The target is a WapI family immunity protein from Bacillales.

Target sequence: MEDVNIIMNTETQCLIVEHLYTVENYLTFNIQVKSGGFAGQSNFCISKEKIGEIIQSLEEAYEKLSGRSQIDDYDSDAHLVIKATRLGKVTVSGQIGGSHQEHSMRFEFTSDQTVLERLINLFNVLIR

Starting antibody Fv, with each chain numbered sequentially: VH: QVQLQESGAEVMKPGASVKISCKATGYTSTLSFTEWVKQRPGHGLEWIGEIFLSEGKIYYNEKFKGKATFTADTSSNTAYMQLSSLTSEDSAVYYCARNVLVGQYWGQGTTLTVSS VL: DIELTQSPATLSVTPGDSVSLSCRASQSVYNMLHWYQQKSHESPRLLIKYASSMISGIPSRFSGSGSGTDFTLSINSVETEDFGMYFCQQIFDETSTFGGGTKLEIK

The predicted pose of the binder on its target:
Amino acid sequence: MEDVNIIMNTETQCLIVEHLYTVENYLTFNIQVKSGGFAGQSNFCISKEKIGEIIQSLEEAYEKLSGRSQIDDYDSDAHLVIKATRLGKVTVSGQIGGSHQEHSMRFEFTSDQTVLERLINLFNVLIR
Amino acid sequence: QVQLQESGAEVMKPGASVKISCKATGYTSTLSFTEWVKQRPGHGLEWIGEIFLSEGKIYYNEKFKGKATFTADTSSNTAYMQLSSLTSEDSAVYYCARNVLVGQYWGQGTTLTVSS
Amino acid sequence: DIELTQSPATLSVTPGDSVSLSCRASQSVYNMLHWYQQKSHESPRLLIKYASSMISGIPSRFSGSGSGTDFTLSINSVETEDFGMYFCQQIFDETSTFGGGTKLEIK
């Protein structure tokens, strides 16, 4: 597991984003989440165009201490929402697994700007 | 204030090697990357490549593979570019640029002259 | 490599004029294009990220638009300090490239 893949990992909360492969301009990631006694993982397929938009929204949220970035799976309604607040807190929420798949998990937890910093760095490395 | 200081101008003979440094002050995070850019008079800007400081990932412009080698010393907050087998085509100004999470900072440029 | 064609090569204007500089990519780079200013004997300066995102400390008279293959840098009411070179850069491809530049000069 690469240091850049671990966005946060504590005893109670986890967000790990691991790039698996790229086909043409689509990147496939395994995303793992742990929150409130629940844990789940699913694959996200995200286009390079969307990665560019995600980087832009993460940078704006980081700079302004407000706003959000949404990371959607191309193949399902699985998603992440990274929301900054004026108090410097960052809410990580979303759904692991698609709603029409056998299993899915909705979650939400609060962290800090380290989540934004690490996601920005990860996607800058991967967009190349 | 973030500042990037490049090493001084160099005059080199063909076939030699040179190592250009780019020292950053006022910023120490490894969540950044350094780009290297070549500028010859009348030729505009040419991207040489970049190094990501968080994991040491390096991307080279294919044109510069074998010509340029990137390294970094995180303890001194300094990035390096070595140019090998110098020819007159390598005479240019070389810039480093450090991309931080919400900012970009440029060195002052290093002039390299390769002459017989 | 993705080629970026900037036009015009030179643009002669009077302070107070509003101008548009063009950058055209040989294939789509989506929004992954940056704009730079370089004044004589200076390092480049980032003006616009991701086609249209403003940079803190850059005058609001600078704006960017476009996506895909066609991009525009607009300067509303050029000031004397704006004369110099302007470059676009694509960061979509593994090998980044710059355009050939547009020289903005006083008429």

None of these binders has been made or assayed, and all structures and binding effects are computational predictions.

## Variant 1: heavy Leu31Arg

Heavy Leu31, in CDR-H1, rests against the target's helical residues Glu117 and Asn121. With arginine in its place, computed binding goes down sharply. The arginine forms a salt bridge with target Glu2 but lies close to target Arg118, and heavy Ser54 loses its hydrogen bond to Asn121. Charge repulsion and lost packing probably outweigh the new ion pair.

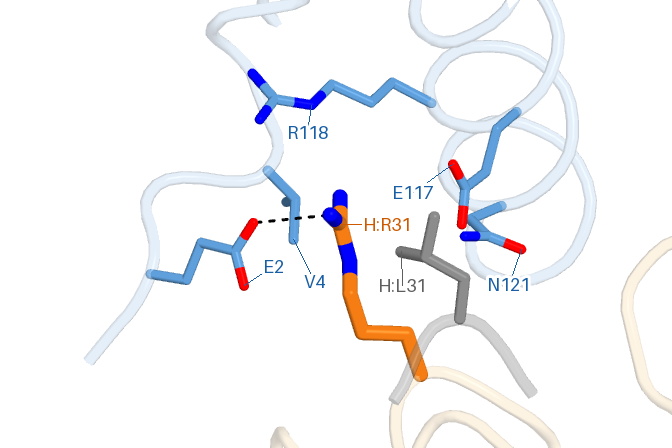
Heavy Leu31Arg near target Glu2, Glu117, Arg118 and Asn121, with the old side chain gray, the new one orange and target residues blue. Dashes in these pictures mark polar contacts in a single prediction; the discussion ignores those that don't recur across predictions.

## Variant 2: heavy Glu35Lys

This change reverses the charge of heavy Glu35, a CDR-H1 residue that only grazes the target's last residue, Arg128. The predicted effect is strongly negative. Lysine makes no lasting target contact, and heavy Phe52 loses its packing on Asn124 and Arg128. A positive charge is likely unwelcome so near the arginine.

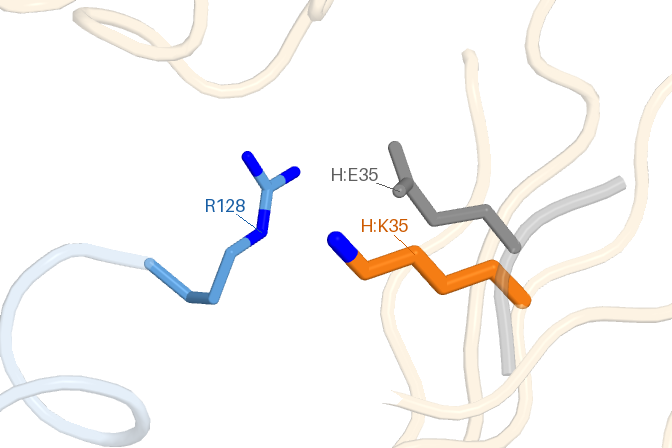
Heavy Glu35Lys and target Arg128.

## Variant 3: light Tyr30Arg

Arginine replaces light Tyr30, which lies against target Glu49 from CDR-L1. The modelled interaction gets much weaker. Arginine keeps that contact and adds a salt bridge to Glu49, while light Phe92 stops packing on target Lys48. The ion pair may be a poor substitute for an aromatic ring, though the contacts do not fully explain so large a drop.

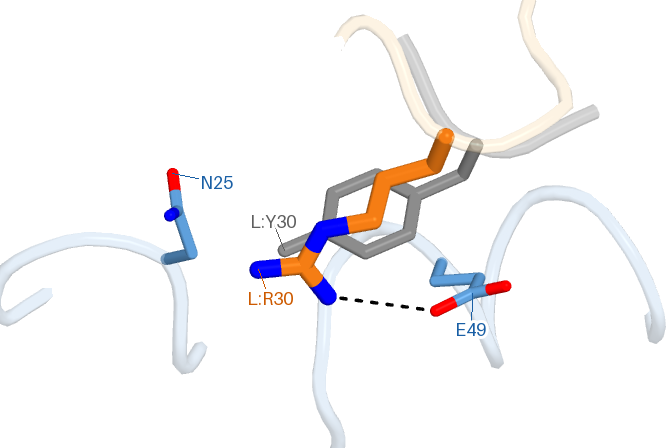
Light Tyr30Arg with target Asn25 and Glu49.

## Variant 4: light Ser56Phe

Light Ser56, in CDR-L2, has only marginal contact with target Glu63. Phenylalanine here leaves computed binding about the same, and the template keeps serine. The ring is just as peripheral and seems to find no surface to cover.

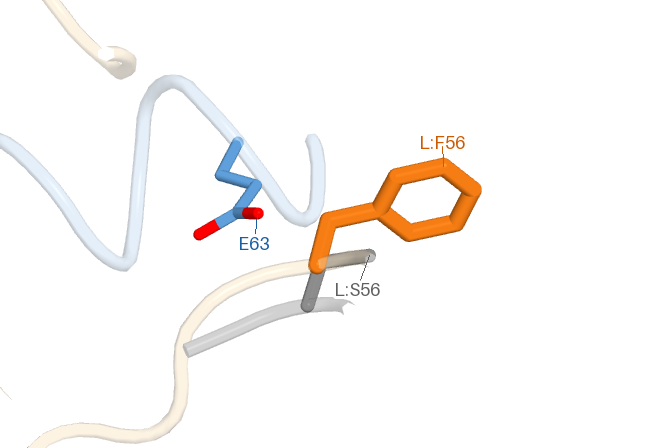
Light Ser56Phe and target Glu63.

## Variant 5: heavy Phe52Val

Heavy Phe52 in CDR-H2, here changed to valine, covers target Asn124, Val125 and Arg128. The predicted effect is negative. Valine scarcely reaches Val125, and the hydrogen bonds from heavy Ser54 to Asn121 and from heavy Tyr59 to the Val125 backbone disappear. The ring probably both fills this space and steadies its neighbors.

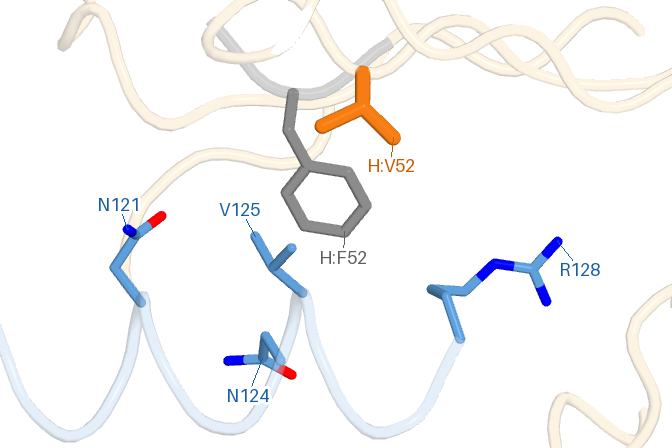
Heavy Phe52Val with target Asn121, Asn124, Val125 and Arg128.

## Variant 6: heavy Leu31Val

Valine shortens heavy Leu31, which spans target Glu117 and Asn121. Computed binding goes down. Only the Asn121 contact remains, suggesting that the position needs leucine's reach as well as its nonpolar character.

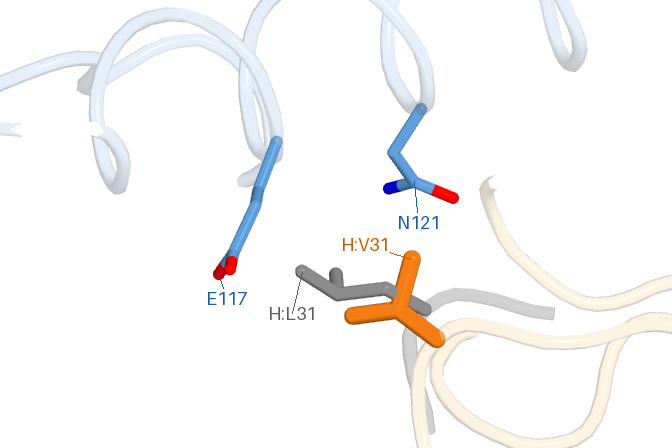
Heavy Leu31Val with target Glu117 and Asn121.

## Variant 7: light Tyr50Thr

Light Tyr50, in CDR-L2, sits against Ile55 and Gln56 on a target helix. On changing it to threonine, the modelled interaction gets weaker. Threonine merely brushes Gln56 and leaves Ile55, apparently being too small to cover this face of the helix.

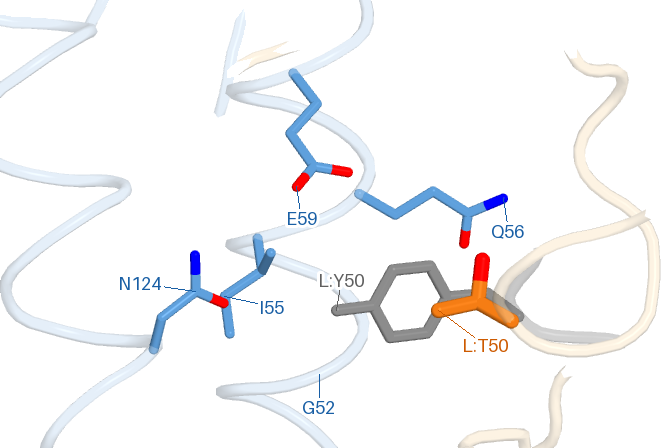
Light Tyr50Thr with target Gly52, Ile55, Gln56, Glu59 and Asn124.

## Variant 8: heavy Glu55Asn

Asparagine replaces heavy Glu55, a CDR-H2 residue in contact with target Val4 and Val125. The predicted effect is positive, and this variant becomes the template. Asparagine touches only Val4, and heavy Phe52 loses its Arg128 contact, so added packing is not the explanation. A neutral amide may simply be better than a carboxylate beside nonpolar valines and the acidic target Glu2.

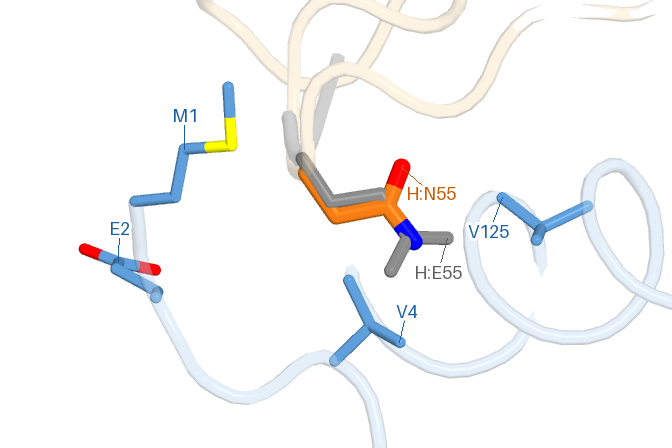
Heavy Glu55Asn with target Met1, Glu2, Val4 and Val125.

## Variant 9: heavy Leu31Asp

In the new template, heavy Leu31 still contacts target Glu117 and Asn121, and is changed to aspartate. Computed binding goes down steeply. Aspartate hardly touches Asn121, heavy Phe33 and Phe52 both leave Asn124, and the heavy Ser54 hydrogen bond breaks. A short acid probably packs poorly and is repelled by Glu117. Neither charge has suited this position.

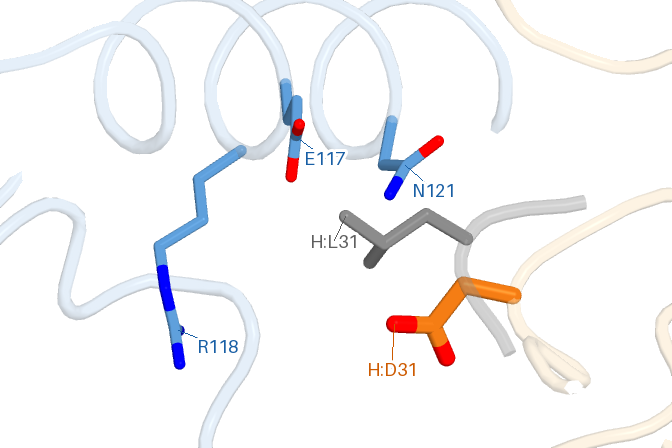
Heavy Leu31Asp with target Glu117, Arg118 and Asn121.

## Variant 10: light Tyr50Ile

Isoleucine takes the place of light Tyr50, the ring over target Ile55 and Gln56. The modelled interaction gets weaker. Isoleucine makes only glancing contact with Gly52, and several hydrogen bonds are lost, including that from light Asn31 to Gln56. Together with threonine, this suggests that a compact branched side chain, polar or not, cannot replace the ring.

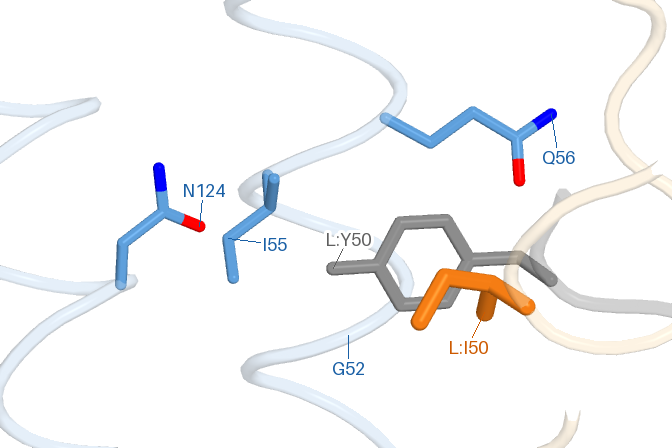
Light Tyr50Ile with target Gly52, Ile55, Gln56 and Asn124.

## Variant 11: heavy Phe52Leu

Heavy Phe52, which now touches target Asn124 and Val125, becomes leucine. The predicted effect is negative. Leucine holds Val125 but not Asn124, and, as with valine, heavy Leu31 leaves Glu117 and heavy Ser54 loses its bond to Asn121. The breadth of the ring seems to matter beyond hydrophobicity alone.

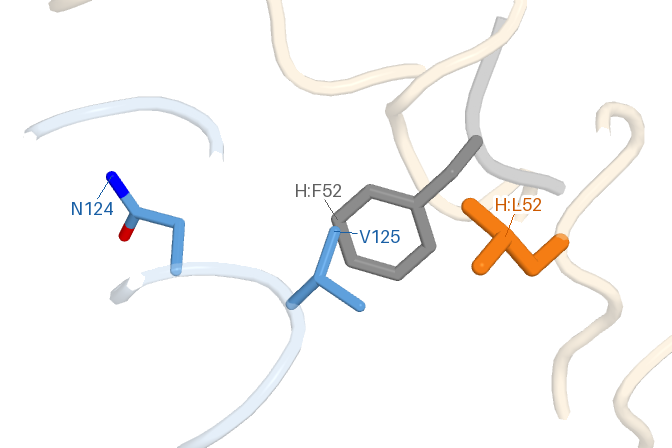
Heavy Phe52Leu with target Asn124 and Val125.

## Variant 12: heavy Leu31Arg

Arginine again replaces heavy Leu31 over target Glu117 and Asn121, this time in the template carrying heavy Asn55. Computed binding goes down by a wide margin. The modelled arrangement is too uncertain to assign contacts to the arginine, but the result agrees with variant 1.

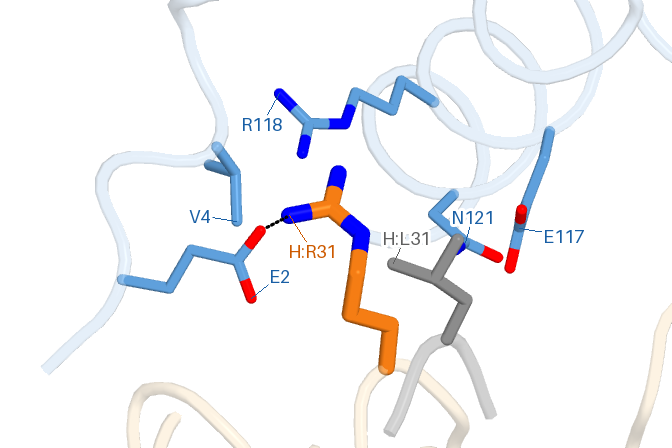
Heavy Leu31Arg with target Glu2, Val4, Glu117, Arg118 and Asn121.

## Variant 13: light Ile91Met

Light Ile91, in CDR-L3, hydrogen bonds to target Arg128 through its backbone. With methionine, the predicted effect is neutral, and the template is retained. The bond persists, as expected for one that does not use the side chain. Elsewhere, light Tyr50 gains a hydrogen bond to Glu59 while light Phe92 loses one to Lys48.

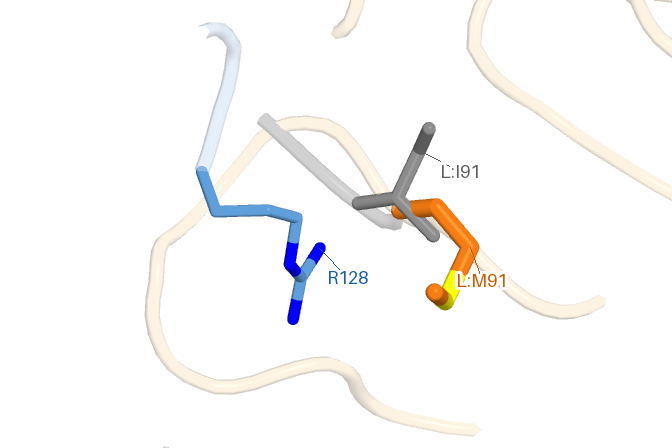
Light Ile91Met and target Arg128.

## Variant 14: light Met32Tyr

Light Met32, in CDR-L1, touches only target Ile127 and is changed to tyrosine. The modelled interaction gets stronger, and the change is carried forward. Tyrosine keeps Ile127, adds packing on Lys48 and Gly52, and hydrogen bonds to the backbone of both. Since glycine has no side chain, it probably leaves room for the ring to approach the helix and the hydroxyl to reach its backbone.

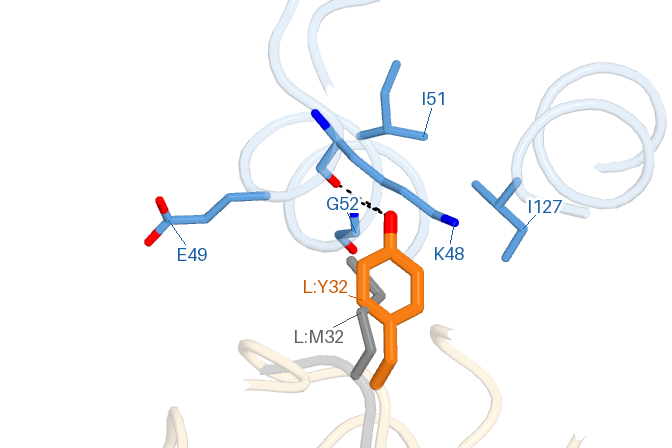
Light Met32Tyr with target Lys48, Glu49, Ile51, Gly52 and Ile127.

## Variant 15: light Ile91Val

Valine trims light Ile91, whose link to target Arg128 is a backbone hydrogen bond. Computed binding is essentially unchanged, so isoleucine stays. The bond survives, as it does with methionine, suggesting tolerance for nonpolar side chains of different sizes.

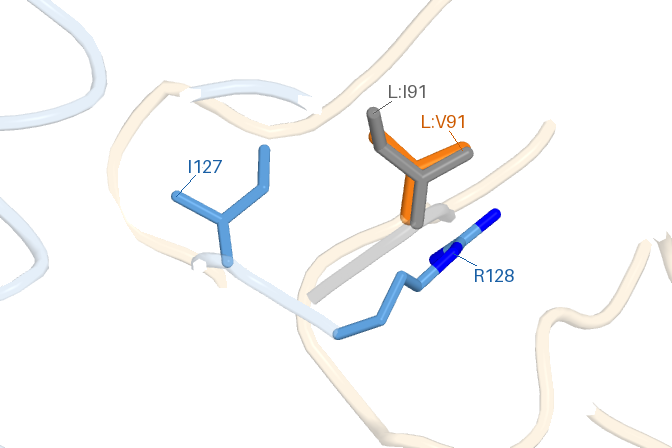
Light Ile91Val with target Ile127 and Arg128.

## Variant 16: light Ser52Thr

Threonine adds a methyl group to light Ser52, a CDR-L2 residue at the edge of contact with target Gln56. Computed binding goes up, and the variant becomes the template. Threonine hydrogen bonds to Gln56, perhaps because branching holds its hydroxyl in position. Serine makes such a bond in some poorer variants, so the bond alone does not guarantee a gain.

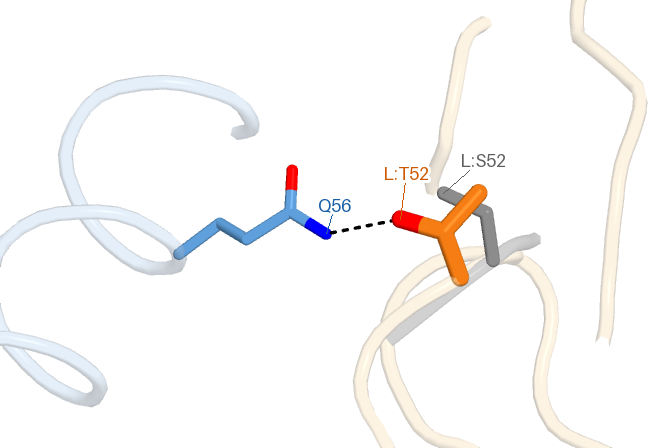
Light Ser52Thr and target Gln56.

## Final design

The best design combines heavy Glu55Asn, light Met32Tyr and light Ser52Thr. Its modelled interaction is much stronger than that of the starting antibody, and its interface is predicted with confidence.

Final sequence: VH: QVQLQESGAEVMKPGASVKISCKATGYTSTLSFTEWVKQRPGHGLEWIGEIFLSNGKIYYNEKFKGKATFTADTSSNTAYMQLSSLTSEDSAVYYCARNVLVGQYWGQGTTLTVSS VL: DIELTQSPATLSVTPGDSVSLSCRASQSVYNYLHWYQQKSHESPRLLIKYATSMISGIPSRFSGSGSGTDFTLSINSVETEDFGMYFCQQIFDETSTFGGGTKLEIK

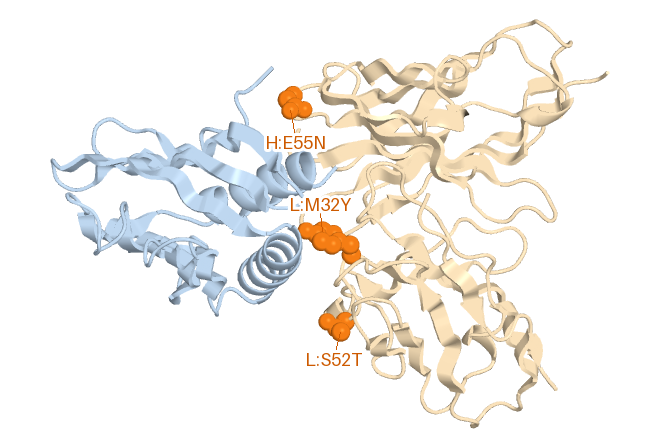
The final complex, with the target pale blue, the binder pale orange and the side chains that differ from the start as orange spheres.

## What the predictions favor

Along the target's C-terminal helix, the predictions favor leucine at heavy 31, reaching Glu117 and Asn121, and an aromatic ring at heavy 52, over Asn124, Val125 and Arg128. Heavy 55 does better with a neutral amide than an acid. Heavy Glu50 forms a salt bridge with Arg128, and heavy Leu101 packs on Tyr62, Glu117 and Ile120, although neither was varied.

On the helix running from Lys48 to Glu63, they favor tyrosines at light 30, 32 and 50, with light Tyr32 supplying both packing and hydrogen bonds to the target backbone. Target Gln56 takes hydrogen bonds from small polar side chains at light 31, 52 and 53, with threonine preferred to serine at 52. Light 56 and 91 tolerate the changes tried but gain nothing from them.

The changes to avoid are smaller aliphatic or polar replacements for heavy Phe52 and light Tyr50, shortening or charging heavy Leu31, and a positive charge at heavy 35. Trading a well-packed side chain for a salt bridge, as at heavy 31 and light 30, is also predicted to weaken binding.